The binder covers a surface of its target, a GNAT family N-acetyltransferase from Methylobacteriaceae, that is made mostly of strands, with loops and part of a helix alongside. Tryptophans, leucines and several charged side chains share this surface.

Target sequence: MDLDILDRPAALKVWHALPARFSPEHPARFASLREAIAAAGAFLADPALQPWITTAEGDLLPPVWIRTYLN

Starting design, an 84-residue minibinder: PNYIKVRVESLKGDKNDTDDIDFDIRALGEDTLEIFVTVPADKGYVVRAVDENGNPVPPLAYTVTPNADGTVTARLILTFDDSD

The two are predicted to dock like this:
Amino acid sequence: MDLDILDRPAALKVWHALPARFSPEHPARFASLREAIAAAGAFLADPALQPWITTAEGDLLPPVWIRTYLN
Amino acid sequence: PNYIKVRVESLKGDKNDTDDIDFDIRALGEDTLEIFVTVPADKGYVVRAVDENGNPVPPLAYTVTPNADGTVTARLILTFDDSD
């Protein structure tokens, strides 16, 4: 990941894993991907929640990506 | 690869706007997701799955459907390996 992308806008959506129903909330928008990743970390402890991030480069980052980055 | 991600790129080389990209997800199984990505039809957007190195990963299914409102929806079925 380019470090410049961490300072570009990003959006966070959180989905419910089971049953296959969603989406309880509108996307949360962040001025930076860095902030979106930090916010997404709060949801990783709950296996019923699946945080996904949309980056300024057009990537949809799944929970496994976020977990790997924060580890 | 440790993970797969979905990538939206403009064939025109323009910067993406996160407001242009909407998506929905449906669970089809334990490790399998049906992902719908909706983007404007007129900006040359292409949606694909890539691995952690950016190499294309063929989805189990891939279709593109135009919508009446001037957007297109790419439907991808992807298996996410979370076998740790």

All structures and changes in binding described here are computed, not measured. Each trial makes one or more swaps in the working design, meaning the best variant so far, and is compared with it.

Q: The binder's Glu30 sits in a loop and has no steady contact with the target. Is E30P predicted to strengthen or weaken the complex?

A: It does neither. Proline also stays clear of the target, and the loop seems to tolerate a stiffer, uncharged residue. The starting design remains the working design.

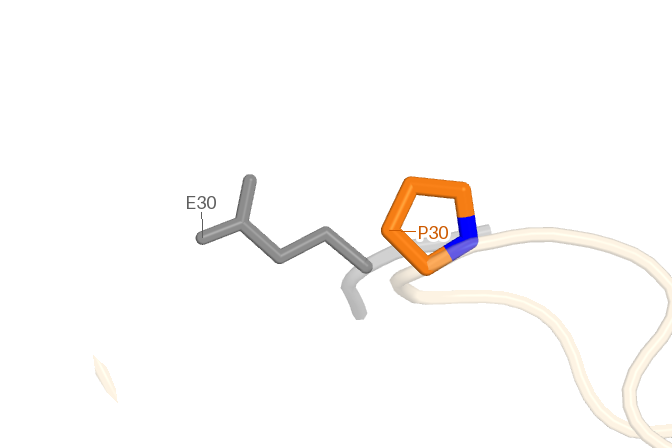
E30P, with the old side chain in gray and the new one in orange; target residues, blue in close-ups, are too far away to appear here. The close-ups each come from a single predicted structure, whose polar contacts are dashed; the text follows the consensus of the predictions, so the two can differ.

Q: Thr18, in a binder loop, rests against the target's Thr54. What is the predicted verdict on T18L: a help, a hindrance, or neither for binding?

A: A help. Leu18 still meets Thr54 and also reaches the target's Pro9, Ala10, Ala11 and Arg29. The longer, nonpolar side chain probably buries a patch that threonine leaves largely uncovered. T18L is carried forward.

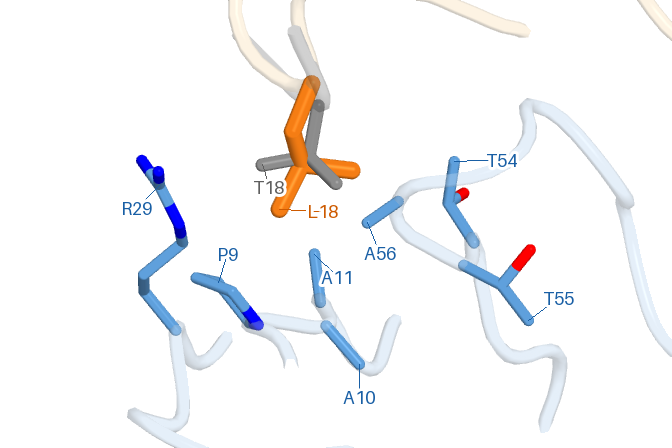
T18L among target residues including Pro9, Ala10, Ala11, Arg29 and Thr54.

Q: Lys5 and Arg7, on the binder's first strand, both form salt bridges with the target's Asp59. In predicted binding, is K5R/R7D an improvement or a regression over the working design?

A: A large regression. The variant cannot be placed on the target with confidence, so its contacts are unknown. An aspartate at position 7 would plausibly repel Asp59, but the effects of the two swaps cannot be separated. Neither is kept.

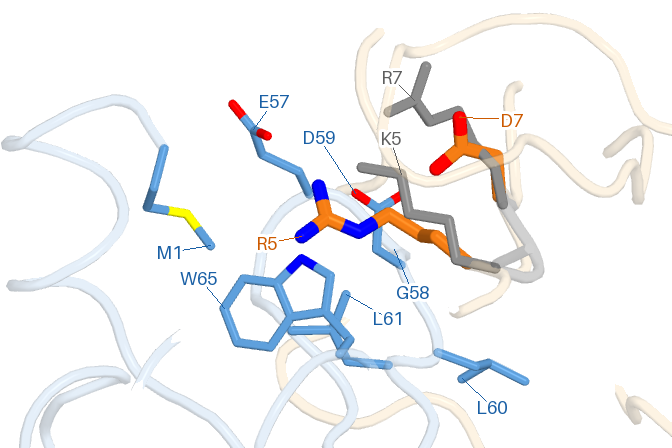
K5R/R7D laid onto the earlier design's pose, near target residues including Asp59, Leu61 and Trp65.

Q: Ile25, on the binder's second strand, lies against the target's Trp15 and Trp52, while Phe36, on the third, has no lasting contact. Where does the prediction put I25L/F36N: stronger binder, weaker binder, or no change?

A: No change. Leu25 touches the same tryptophans, as suits a side chain of similar size and greasiness, and Asn36 stays off the target. The working design keeps Ile25 and Phe36.

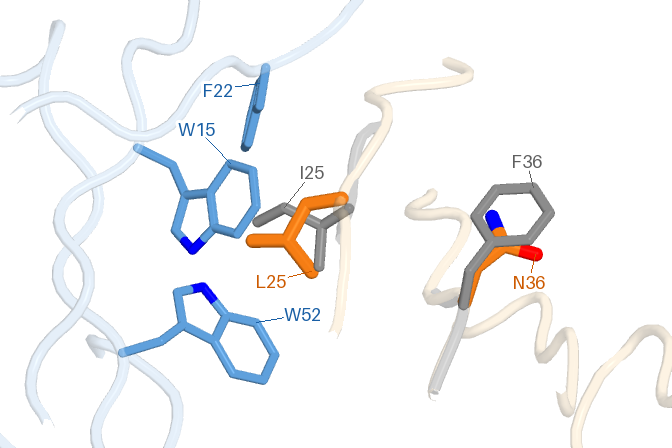
I25L/F36N with the target's Trp15, Phe22 and Trp52.

Q: The binder's loop residue Leu18 covers the target's Pro9, Ala10, Ala11, Arg29 and Thr54. Does L18P make the modelled association less stable?

A: Yes, it becomes less stable. Pro18 touches only the target's Ala56, and a contact gained between the binder's Asn16 and the target's Gly58 does not make up the difference. Like threonine, proline is probably too short to span the patch, and it may also constrain the loop. Leu18 stays.

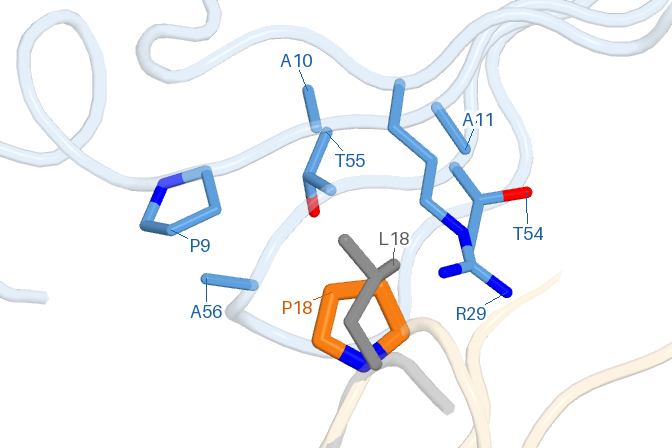
L18P beside target residues including Pro9, Ala10, Thr54 and Ala56.

Q: On the binder's first strand, Lys5 lies along the target's Asp59 and pairs with its charge. Is K5I expected to strengthen or weaken the complex?

A: It is expected to strengthen it. Ile5 gives up the salt bridge but still touches Asp59 and adds the target's Leu61, while the binder's Arg7 settles against Asp59. Isoleucine suits a strand and offers Leu61 a nonpolar partner, which may outweigh a charge pair that Arg7 already supplies. K5I joins the working design.

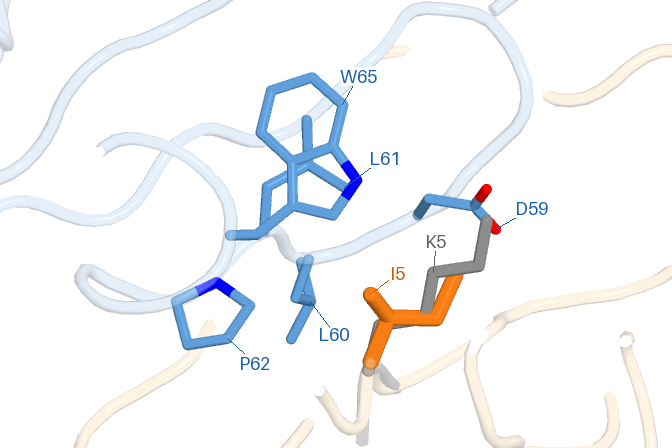
K5I with the target's Asp59, Leu60, Leu61, Pro62 and Trp65.

Q: Neither Asp17, in a binder loop, nor Asp84, at the end of the chain, has a steady partner on the target. Is D17L/D84Q a predicted help, a hindrance, or neither?

A: A help. Leu17 forms a backbone-to-backbone hydrogen bond with the target's Ala56 and lies over Glu57 and Gly58, whereas Gln84 only grazes the target's Val64. The backbone of the binder's Lys15 gains a hydrogen bond to the target's Arg8, and the binder's Asn16 lets go of Glu57. The contacts point toward the loop, though neither swap is tested alone. Both are carried forward.

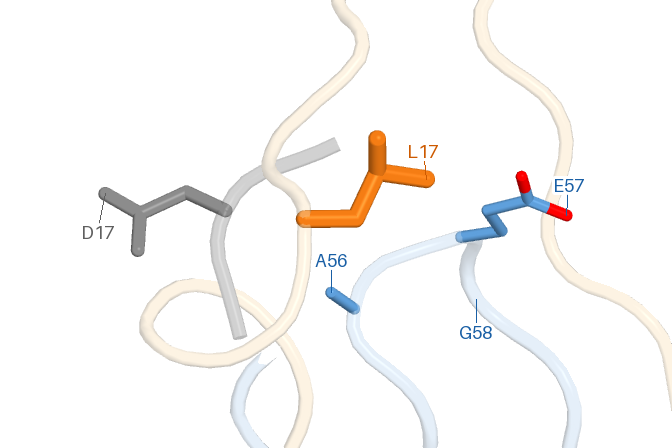
D17L with the target's Ala56, Glu57 and Gly58.

Q: Asp82, in the binder's tail, makes no consistent contact with the target. Is D82F an improvement or a regression in computed binding?

A: Neither; it performs on par. Phe82 finds no steady partner either, and a hydrophobic ring presumably adds little without a surface to cover. The swap is not kept.

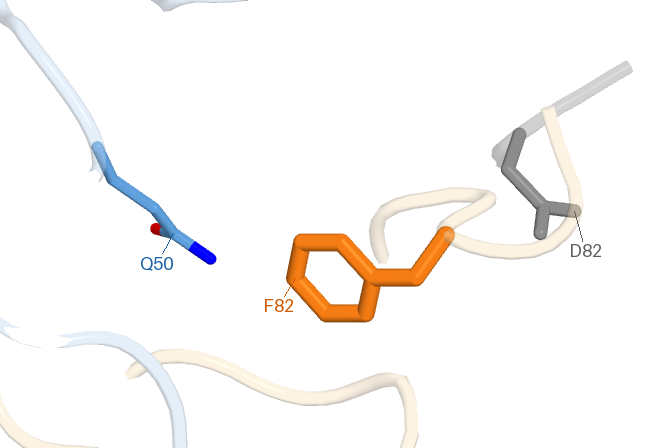
D82F with the target's Gln50.

Q: In the working design, Ile5 on the first strand now touches the target's Trp65 as well as Asp59 and Leu61. Is I5F predicted to give a stronger binder, a weaker binder, or no change?

A: A weaker binder. Phe5 leaves those partners for the target's Pro62, and the binder's Tyr3 picks up the target's Thr68. Being nonpolar seems insufficient here, as the large, flat ring probably fits less well than a compact, branched side chain. Ile5 stays.

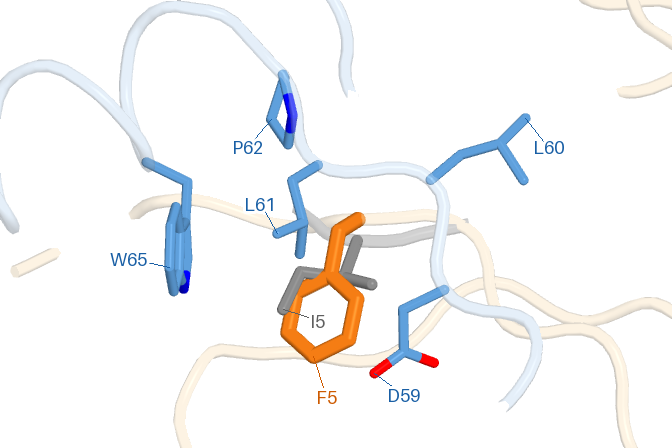
I5F near target residues including Asp59, Leu61, Pro62 and Trp65.

Q: Ala27, on the binder's second strand, has no steady target contact in the working design. Does A27R make the predicted association less stable?

A: No, stability is about the same. Arg27 just brushes the target's Ala17, apparently too lightly to matter. Ala27 is retained.

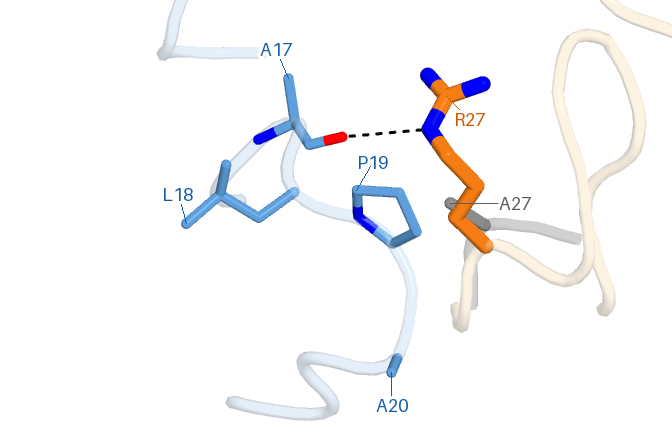
A27R with the target's Ala17, Leu18, Pro19 and Ala20.

Q: Val6, on the binder's first strand, sits against the target's Leu60, and their backbones share a hydrogen bond. Does V6R strengthen or weaken the modelled complex?

A: It weakens it. Arg6 forms a salt bridge with the target's Asp59 but loses both ties to Leu60. The binder's Arg7 loses its own bridge to Asp59, and its Tyr3 parts from the target's Trp65, although Leu18 gains the target's Thr55 and Ala56. The new charge pair seems merely to replace an existing one, at the expense of strand pairing. Val6 stays.

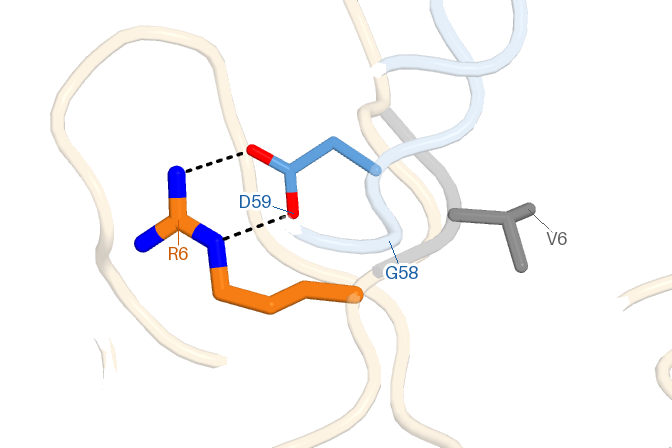
V6R with the target's Gly58 and Asp59, the old binder laid onto the new pose.

Q: The binder's Phe36, on the third strand, and Pro59, in a loop, both lack steady target contacts. What is the verdict on F36S/P59K for predicted binding: a help, a hindrance, or neither?

A: Neither, really. Ser36 and Lys59 do not engage the target. The binder's Leu17 loses touch with the target's Glu57, and its Phe80 with the target's Trp52 and Pro62, which suggests that these contacts are dispensable. The working design is unchanged.

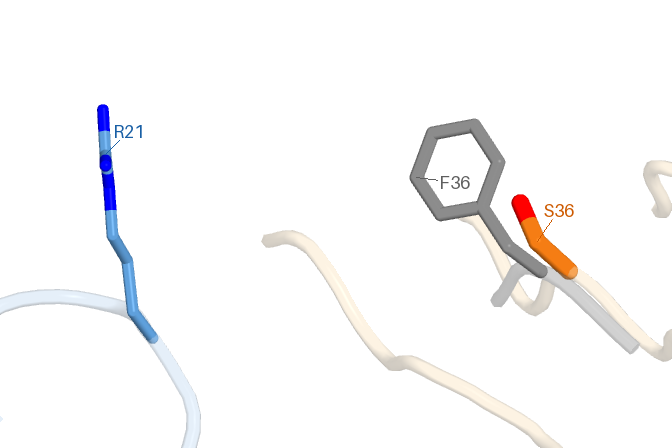
F36S with the target's Arg21.

Q: Arg7, on the binder's first strand, holds a salt bridge with the target's Asp59, and the binder's loop residue Ile21 rests on the target's Thr54 and Gly58. Is R7Y/I21Y a predicted improvement or regression?

A: A large regression. Tyr7 has no stable contact, and Tyr21 only skims the target's Thr54 and Thr55. The binder shifts, separating its Ile5 from the target's Asp59 and Leu61, and its Val8 from Gly58. The lost charge pair, the added bulk at position 21, or both could be responsible. Neither swap is kept.

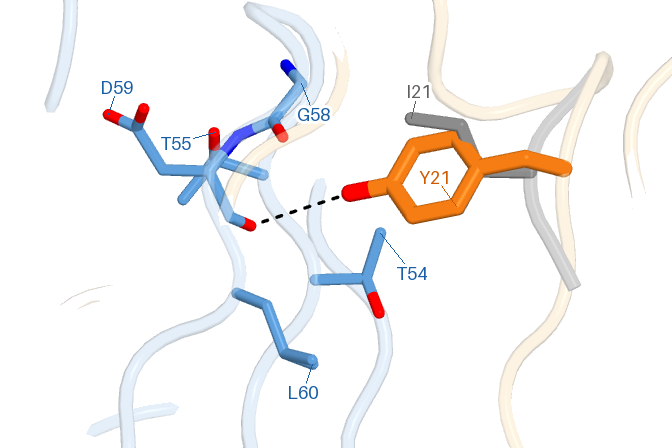
I21Y among target residues including Thr54, Thr55 and Gly58.

Q: The binder's Ile5 meets the target's Asp59, Leu61 and Trp65 from the first strand. Which bin does the prediction give I5V: stronger binder, weaker binder, or no change?

A: No change. Val5 no longer reaches Trp65 but keeps Asp59 and Leu61. Valine and isoleucine both branch close to the backbone, and that compact, nonpolar shape beside Leu61 may be what lysine and phenylalanine lack. The working design keeps Ile5.

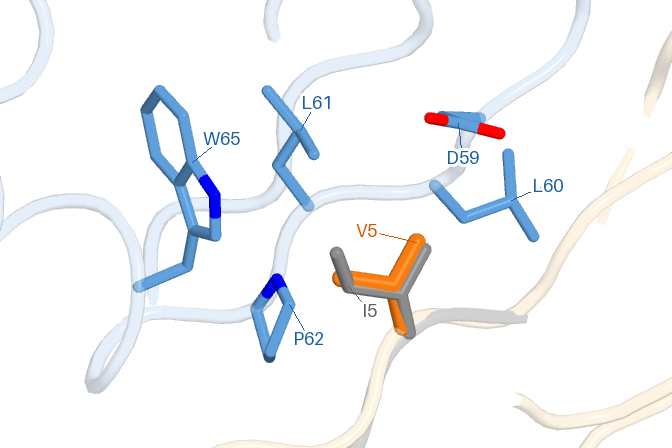
I5V near target residues including Asp59, Leu61 and Trp65.

Q: Asp19, in a binder loop, forms a salt bridge with the target's Arg29. Does D19E make the computed association less stable?

A: No, it is about as stable as before. Glu19 makes the same bridge, so the loop appears to accommodate either length of acidic side chain. Asp19 is retained.

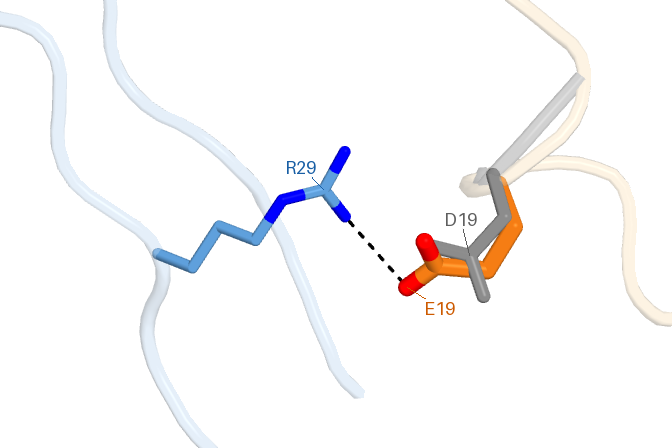
D19E with the target's Arg29.

Q: Arg26, on the binder's second strand, leans on the target's Ala20 and Arg21. Is R26G predicted to strengthen or weaken the complex?

A: It does neither. Gly26 hardly reaches those residues, and the binder's Phe80 again loses the target's Trp52 and Pro62. The arginine side chain probably contributes little at this target loop. The swap is not carried forward.

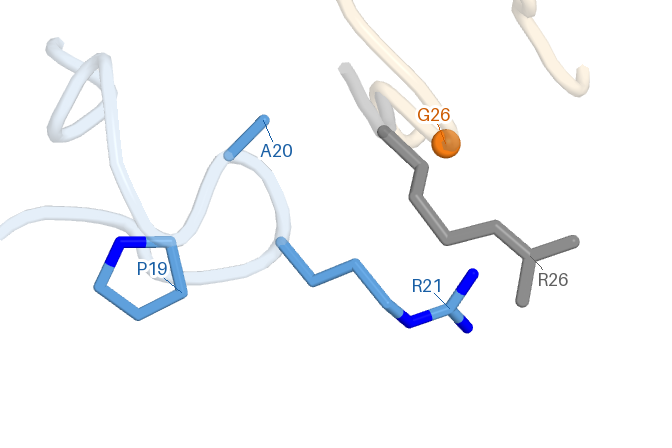
R26G with the target's Pro19, Ala20 and Arg21.

The best design overall carries K5I/D17L/T18L/D84Q. Its predicted binding is far better than that of the starting design, and its interface is modelled with confidence.

Final sequence: PNYIIVRVESLKGDKNLLDDIDFDIRALGEDTLEIFVTVPADKGYVVRAVDENGNPVPPLAYTVTPNADGTVTARLILTFDDSQ

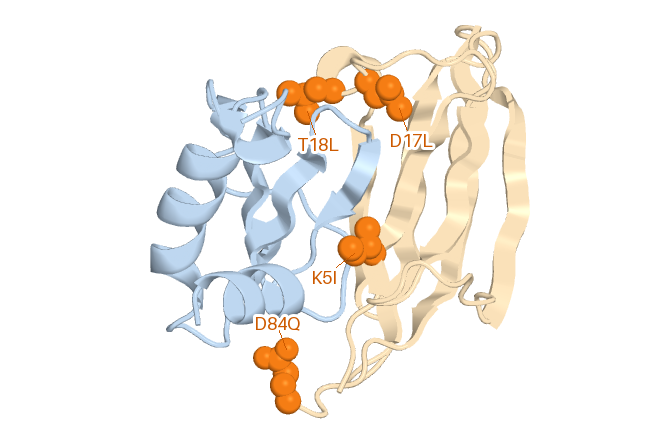
The whole final complex, with the target in pale blue, the binder in pale orange and the side chains that differ from the start as orange spheres.

The predictions favor a binder whose first strand pairs with the target's backbone, Val6 with the target's Leu60 and Val8 with its Gly58. Along that binder strand, position 5 does best with isoleucine or valine beside the target's Leu61, and position 6 prefers valine to arginine. Arg7 looks worth keeping opposite the target's Asp59: both variants that replace it fare far worse, although each carries another swap.

In the binder loop that follows, the predictions favor leucine at position 18, reaching the target's Pro9, Ala10 and Thr54, and accept either acidic residue at 19, facing the target's Arg29. Leu17 is favored in company with Gln84. The binder's Phe23, Ile25, Leu33 and Ile35 form a hydrophobic cover for the target's Trp52, with the first two also on Trp15, but of these only position 25 is varied, and leucine appears tolerated there.

The binder swaps to avoid, by these predictions, are phenylalanine or a return to lysine at 5, arginine at 6, proline or threonine at 18, and the pairs K5R/R7D and R7Y/I21Y. Those tried at the fringe of the interface or away from it, at positions 26, 27, 30, 36, 59 and 82, leave expected binding about the same.